Reshaping a minibinder against a gammaproteobacterial host attachment protein

Target, the host attachment protein or one domain of it: MSRYWVVAADASYARIFARDKKFSPLVEVETLAHPESRLHRQDLASDKPGRLFESYASSRSEAEEPTDPKVREAQAFARQVAETLEVGRNQGKFQELIIVADPKFLGLLRKALDAETRGKVVHAVDKNLARESVEVITHTVDEML

Starting binder, 66 residues: PSLYEAYFEDFAVGFKMNGYTEDQIKDVYEYLSPEIKEKIKGKKSISFKTLDEIEDMMMKELKRRQ

The predicted pose of the binder on its target:
């Protein structure tokens, strides 16, 4: 069991690190990528769940489901990342989560996590560091602790 | 950017998916800014629990304005 899992993510790429204790090195334990080229925007289908479709901007009686395939791909990836974190929590792999992600993906991930795993996220920072060096990610995390 | 400015996009993702306009979301965020700023005062980051609390405040105000 590690004290922390640290997630550095954007809409297509996520790296998960374990940190055994405060200031221990980050050790990468998982890398997730959403294959951008396997799904074309015109090929993405969506079902309209009950009240998820509505007219845009000036109506709010029902939520409009996103029609942009990039948003649907990002939601699917957020669920994939969320499932990985939920499995890790169920297996007792970490005590707390730190998430560093671009703002839009952070929101999608927060919505995708179950309540118990969501409650483990003690630090959330709106920075896209998914493709940065482990040294940059470590520096950012250390500033929070 | 400040945490207040940075977290707006996190909240906006969910509300736009529910059909609110960016202007509606921004108006409510600014209306609630004293309460939001107090919740995040002095922090370098906040928990998902705190983000959920702010989002609930915003949802209640958005619905009240309908």
């Amino acid at each position: 069991m590690s004290r922390y899992w640290v997630v550095a993510a954007d809409a297509s790429y996520a790296r998960i690190f374990a940190r055994d204790k405060k200031f221990s090195p980050l050790v990468e334990v998982e890398t997730l990528a959403h294959p951008e080229s396997r799904l074309h925007r015109q090929d993405l289908a969506s079902d309209k769940p009950g009240r998820l479709f509505e007219s845009y901007a000036s109506s709010r009686s029902e939520a409009e489901e996103p029609t942009d395939p990039k948003v649907r791909e990002a939601q699917a990836f957020a669920r994939q990342v969320a499932e990985t974190l939920e499995v890790g929590r169920n297996q007792g792999k970490f005590q707390e989560l730190i998430i560093v992600a671009d703002p839009k993906f952070l929101g999608l991930l927060r919505k995708a996590l179950d309540a118990e795993t969501r409650g483990k996220v003690v630090h959330a920072v709106d920075k896209n560091l998914a493709r940065e060096s482990v040294e940059v990610i470590t520096h950012t995390v250390d500033e929070m602790l | 950017p400040s945490l207040y400015e940075a977290y707006f996009e996190d909240f906006a993702v969910g509300f736009k998916m529910n059909g609110y306009t960016e202007d509606q979301i921004k108006d409510v965020y600014e209306y609630l800014s004293p309460e939001i700023k107090e919740k995040i005062k002095g922090k370098k980051s906040i928990s998902f629990k705190t983000l959920d609390e702010i989002e609930d405040m915003m949802m209640k105000e958005l619905k009240r304005r309908q």

The site combines a target helix running through Pro103 to Lys111 with a strand around Ala124. The binder's first helix lies against that helix, a loop pairs with the strand, and its third helix meets a nonpolar pocket bordered by positive charges. All structures and outcomes here are computed, not measured.

1. What does M17Q do in the binder's first helix? Result: The score is essentially level, and the starting binder remains the working design. Binder Met17 rests against target Pro66, whereas the more polar glutamine only grazes target Gln75 and Leu108. The methionine contact seems to contribute little in this pose.

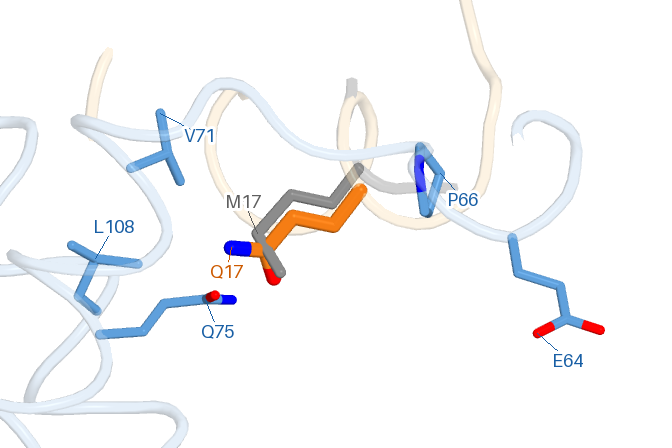
M17Q, with the old side chain gray, the new one orange, and target residues including Pro66, Gln75 and Leu108 blue. In every panel, a dashed line is a polar contact in that particular model; a bond that most other predictions lack is treated as absent in the text.

2. How do Y7R, K16N, N18L and F48Y fare together? Result: They are predicted to destabilize the complex greatly and are dropped. Beforehand, binder Tyr7 hydrogen-bonds to the backbone of target Ala124, and binder Phe48 fills the pocket lined by target Ile99, Leu106, Leu113 and Val121. Binder Lys16 and Asn18 make no lasting contact. The variant cannot be placed reliably, and no single swap can be blamed.

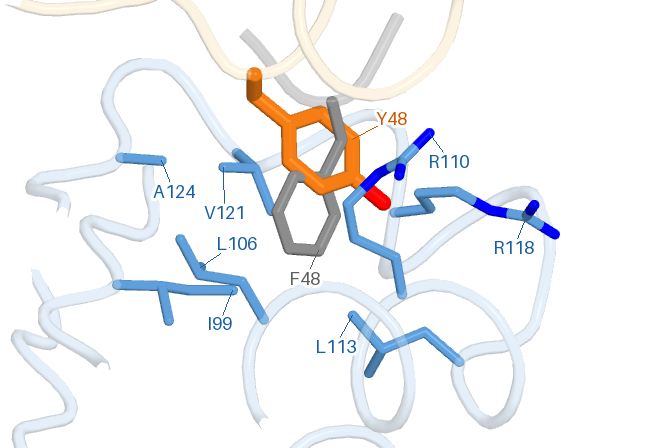
F48Y among target Ile99, Leu106, Leu113 and Val121.

3. What follows from Y7S, K44R, S47V and Q66F? Result: This set is far inferior by the score and is discarded. Serine is probably too short to keep binder Tyr7's hydrogen bond. Elsewhere in the working design, Lys44 brushes target Glu143, Ser47 leans on target Val122, and Gln66 has no steady partner. With the new pose uncertain, the cause stays open.

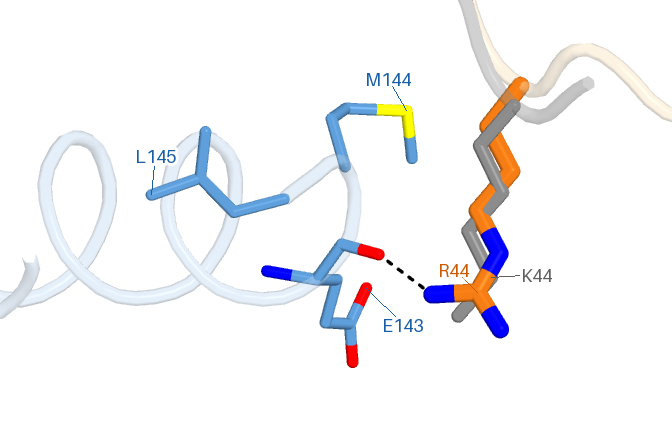
K44R near target Glu143, Met144 and Leu145.

4. What about F11Q, G19S, S45V and F48V? Result: Strong destabilization is predicted, so the working design stands. Binder Phe11 and Gly19 have little or no target contact to lose. Valine, however, lacks the hydroxyl of binder Ser45, which hydrogen-bonds to target His123, and would fill less of the pocket than binder Phe48. Either could matter, but no dependable pose emerges.

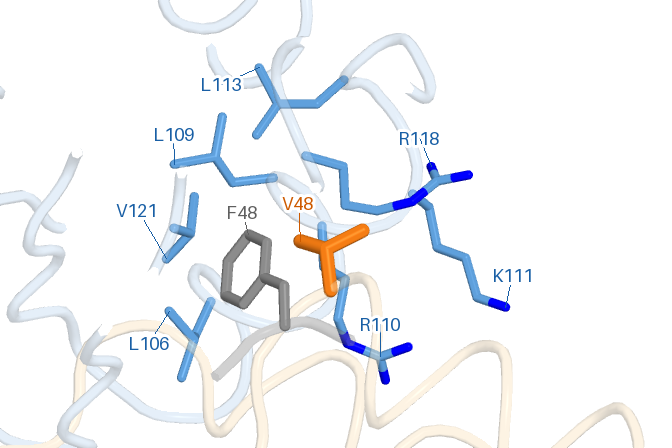
F48V laid onto the earlier pose, with target Leu106, Leu113 and Val121.

5. What does F48I do alone? Result: It is inferior by the score and is not kept. Isoleucine is nonpolar too, yet the binder's placement becomes uncertain. This suggests that the pocket favors the size and flat shape of binder Phe48's ring over a smaller, branched chain.

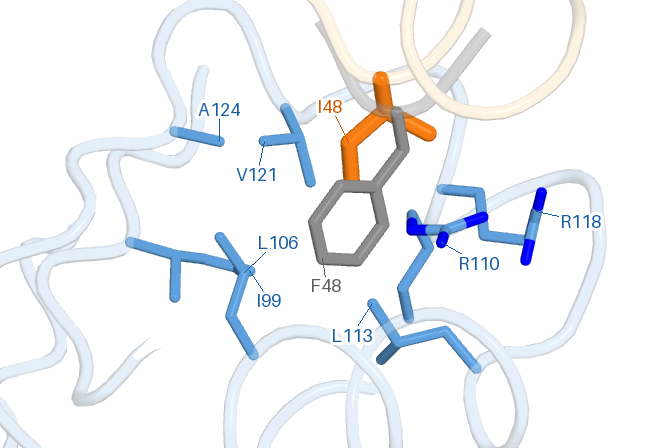
F48I with target Ile99, Leu106, Val121 and Ala124.

6. How does the third helix take E55Y? Result: The swap is predicted to destabilize the complex, and glutamate stays. Binder Glu55 forms salt bridges with target Arg110 and Lys111. Neutral tyrosine cannot replace that charge pairing, a likely cost, although its own contacts cannot be assigned.

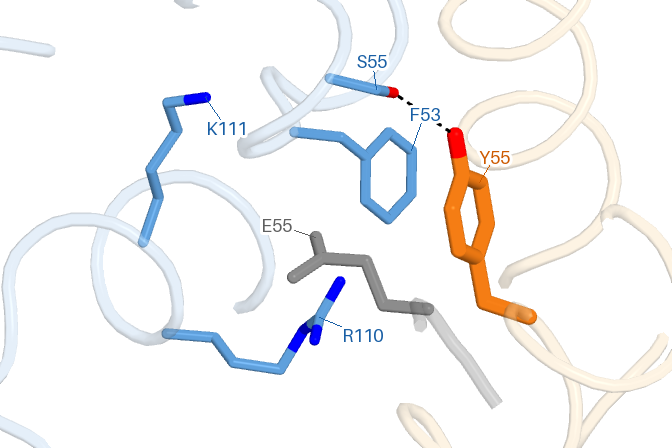
E55Y beside target Arg110 and Lys111.

7. What happens with D10T in the first helix? Result: It is predicted to stabilize the complex greatly and enters the working design. Binder Asp10 has a salt bridge to target Arg110 and a hydrogen bond to the backbone of target Gly107. Threonine bonds to the backbone of target Pro103 instead and still touches target Leu106, while binder Tyr7 gains a hydrogen bond to target Asp126. A small, neutral side chain may be easier to bury against this helix than a charged one.

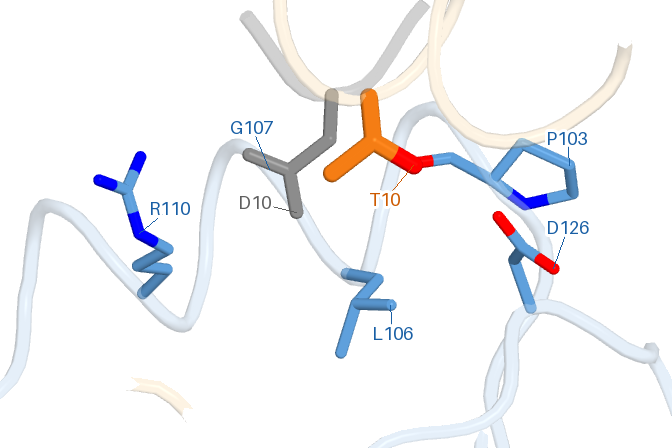
D10T with target Pro103, Leu106, Gly107 and Arg110.

8. What does S45M do in the binder's loop? Result: By the score it is far inferior, and the step is not adopted. Methionine gives up serine's hydrogen bond to target His123 while spreading over target His123, Val125, Met144 and Leu145. In this setting, the added packing apparently fails to make up for the bond.

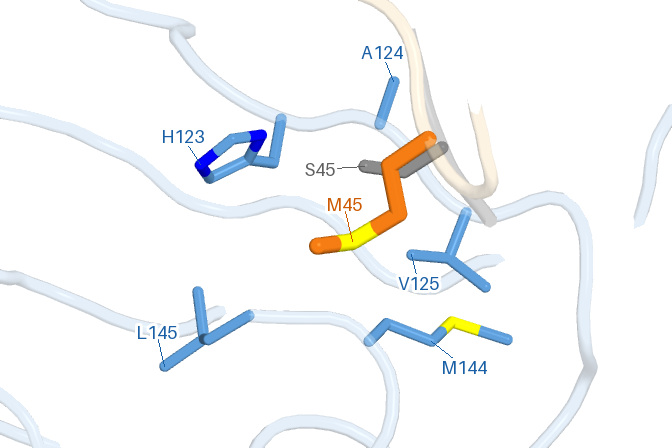
S45M against target His123, Val125, Met144 and Leu145.

9. How does F48Y fare alone? Result: The model predicts a less stable complex, so phenylalanine stays. Tyrosine occupies the pocket and hydrogen-bonds to the backbone of target Leu106, but the contact with target Ile99 disappears, as does binder Tyr7's bond to target Asp126. The hydroxyl may fit awkwardly in this nonpolar space even with a partner.

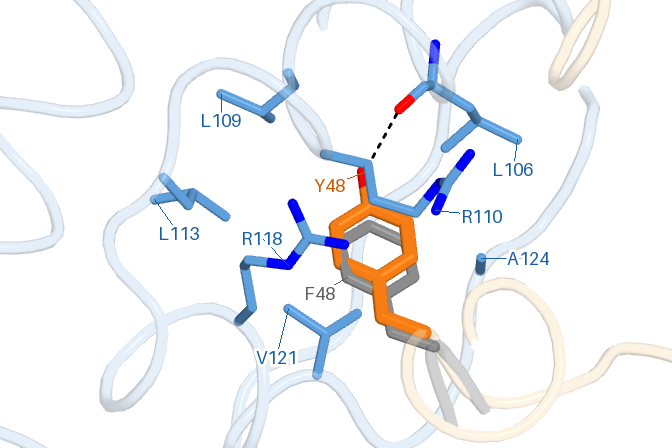
F48Y among target Leu106, Arg110, Leu113 and Val121.

10. What comes of G14V, K43Q, S45M and T50V? Result: The combination is superior by the score, and all four join the working design. Binder Val14 reaches target Gly107, Leu108 and Lys111, where glycine had no steady contact. Binder Met45 lies against target His123, Val125 and Met144, while binder Gln43 and Val50 stay off the interface. The pose shifts, bringing binder Met17 onto target Val71 and breaking binder Tyr7's hydrogen bonds to the target. Since S45M alone scored poorly, the new valine packing is a plausible contributor, but no step isolates it.

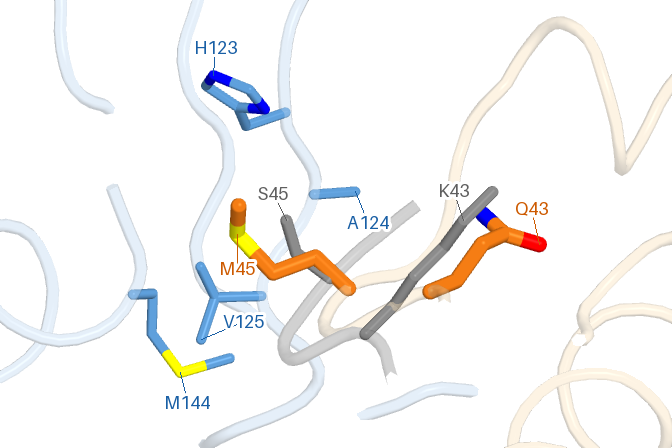
S45M and K43Q, with target His123, Val125 and Met144.

11. What is the effect of A12F, K44Y, F48D and E55S? Result: They are predicted to destabilize the complex severely, and none is kept. Binder Ala12 has no steady contact, while binder Lys44 now bonds to the backbone of target Met144. Aspartate would put a charge in the nonpolar pocket, and serine would forfeit binder Glu55's salt bridges. These are plausible costs, though the variant has no trustworthy pose.

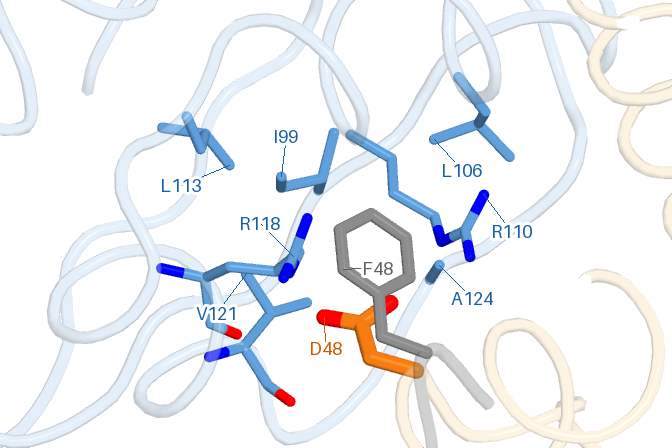
F48D laid onto the earlier pose, with target Ile99, Leu106 and Val121.

12. Does N18Q change anything? Result: It is far inferior by the score and is set aside. Neither amide steadily touches the target. Elsewhere, binder Tyr7 and Thr10 regain hydrogen bonds, while packing is lost between binder Thr10 and target Pro103 and between binder Ile46 and target Ala124. These mixed changes do not explain so large a drop.

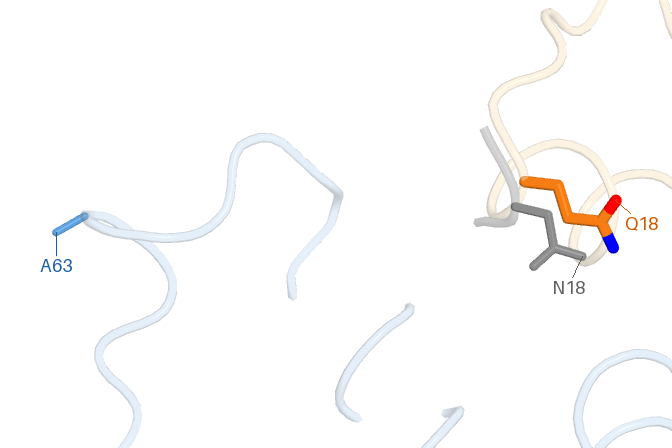
N18Q near target Ala63.

13. What does P1M do at the binder's amino terminus? Result: A large destabilization is predicted, and proline stays. Neither residue holds a target contact. Binder Thr10 and Ile46 rearrange much as in step 12, and again the contacts offer no clear cause.

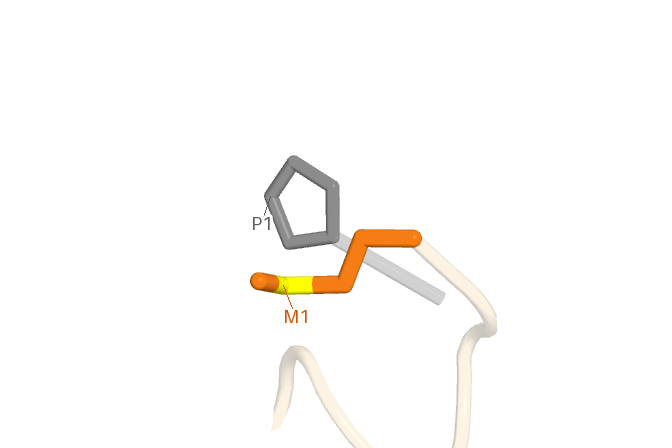
P1M, with the old binder laid onto the new pose and no target residue close enough to draw.

14. How does the loop respond to I46N? Result: The variant is far inferior by the score, so isoleucine remains. Asparagine keeps the backbone pairing with target Ala124 and also touches target Leu106, but binder Met45 loses contact with target Val125. Placing a polar amide against these nonpolar side chains probably carries a cost in shedding water.

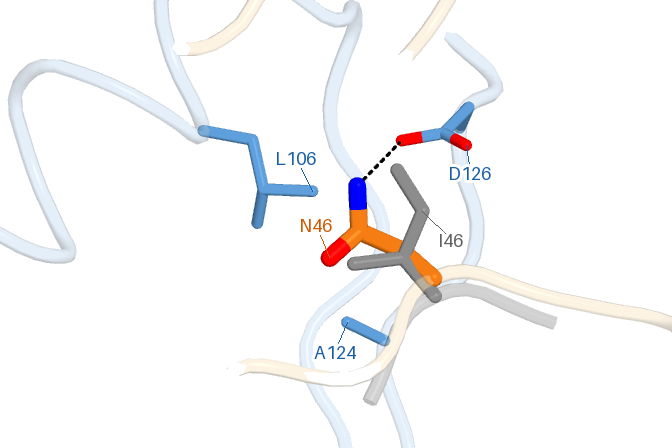
I46N with target Leu106, Ala124 and Asp126.

15. What does F11L do at the interface's edge? Result: It is predicted to stabilize the complex and is carried forward. Both side chains only skim target Arg110, but new contacts appear from binder Thr10, Val13 and Ile46 to target Leu106, Gly107 and Asp126, respectively. The smaller leucine may let the binder settle more snugly.

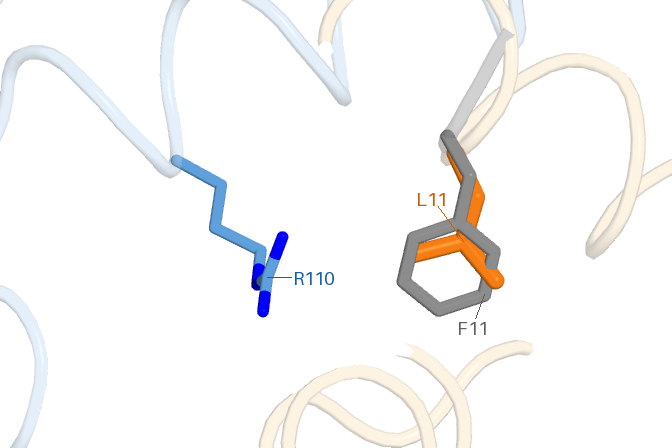
F11L beside target Arg110.

16. How do M45F, I46P, F48D and D52L fare? Result: By the score they are far inferior, leaving the working design unchanged. Proline lacks a backbone NH and could disrupt binder Ile46's pairing with target Ala124. The other swaps add bulk near target His123, charge the pocket, and remove binder Asp52's salt bridges to target Arg110 and Arg118. The pose is unresolved, and these effects cannot be separated.

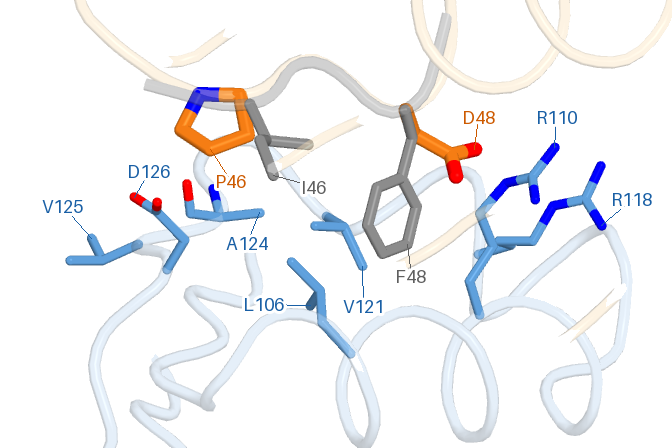
F48D and I46P laid onto the earlier pose, with target Leu106, Val121 and Ala124.

17. What happens with L51K in the third helix? Result: The swap is predicted to destabilize the complex sharply and is dropped. Binder Leu51 rests against target Arg110. Lysine would bring like charges together, so repulsion is a reasonable inference, though the model finds no reliable placement.

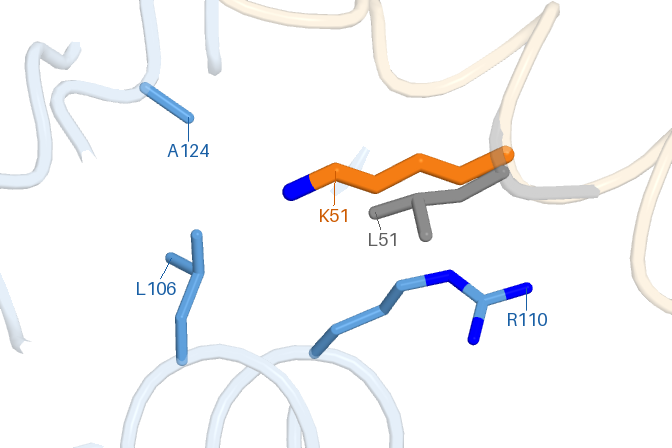
L51K laid onto the earlier pose, with target Leu106, Arg110 and Ala124.

The best design overall comes from step 15 and carries D10T, F11L, G14V, K43Q, S45M and T50V. It is far superior to the start by the score, and its interface is predicted with confidence.

Final binder: PSLYEAYFETLAVVFKMNGYTEDQIKDVYEYLSPEIKEKIKGQKMISFKVLDEIEDMMMKELKRRQ

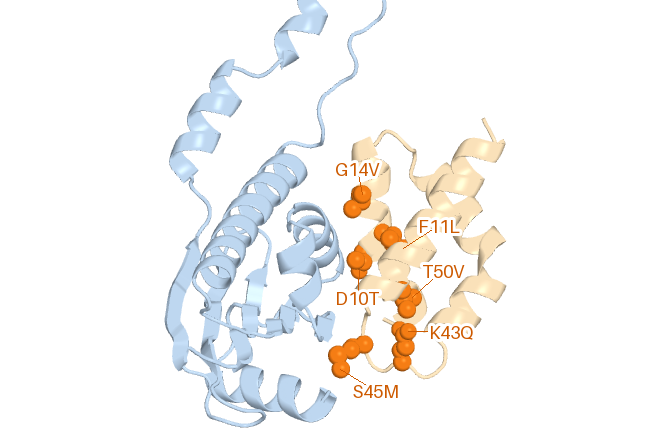
The whole final complex, target pale blue and binder pale orange, with side chains that differ from the start as orange spheres.

The predictions favor a binder with Phe48 in the target's nonpolar pocket, flanked by nonpolar Ile46 and Leu51, with the Ile46 backbone paired to target Ala124. Acidic binder residues at 52 and 55 meet the target's Arg110, Lys111 and Arg118, though only Glu55 is tested alone. On the binder's first helix, the model prefers neutral threonine to aspartate at 10 and leucine to phenylalanine at 11, while Val13, Val14 and Met17 supply nonpolar packing. Binder Val14 and Met45 are supported only as part of a group.

The predictions argue against isoleucine or tyrosine at binder position 48, a polar amide at 46, a positive charge at 51, and tyrosine in place of the acid at 55. They also favor keeping binder Pro1 and Asn18, a reminder that a position without target contacts is not necessarily free to change.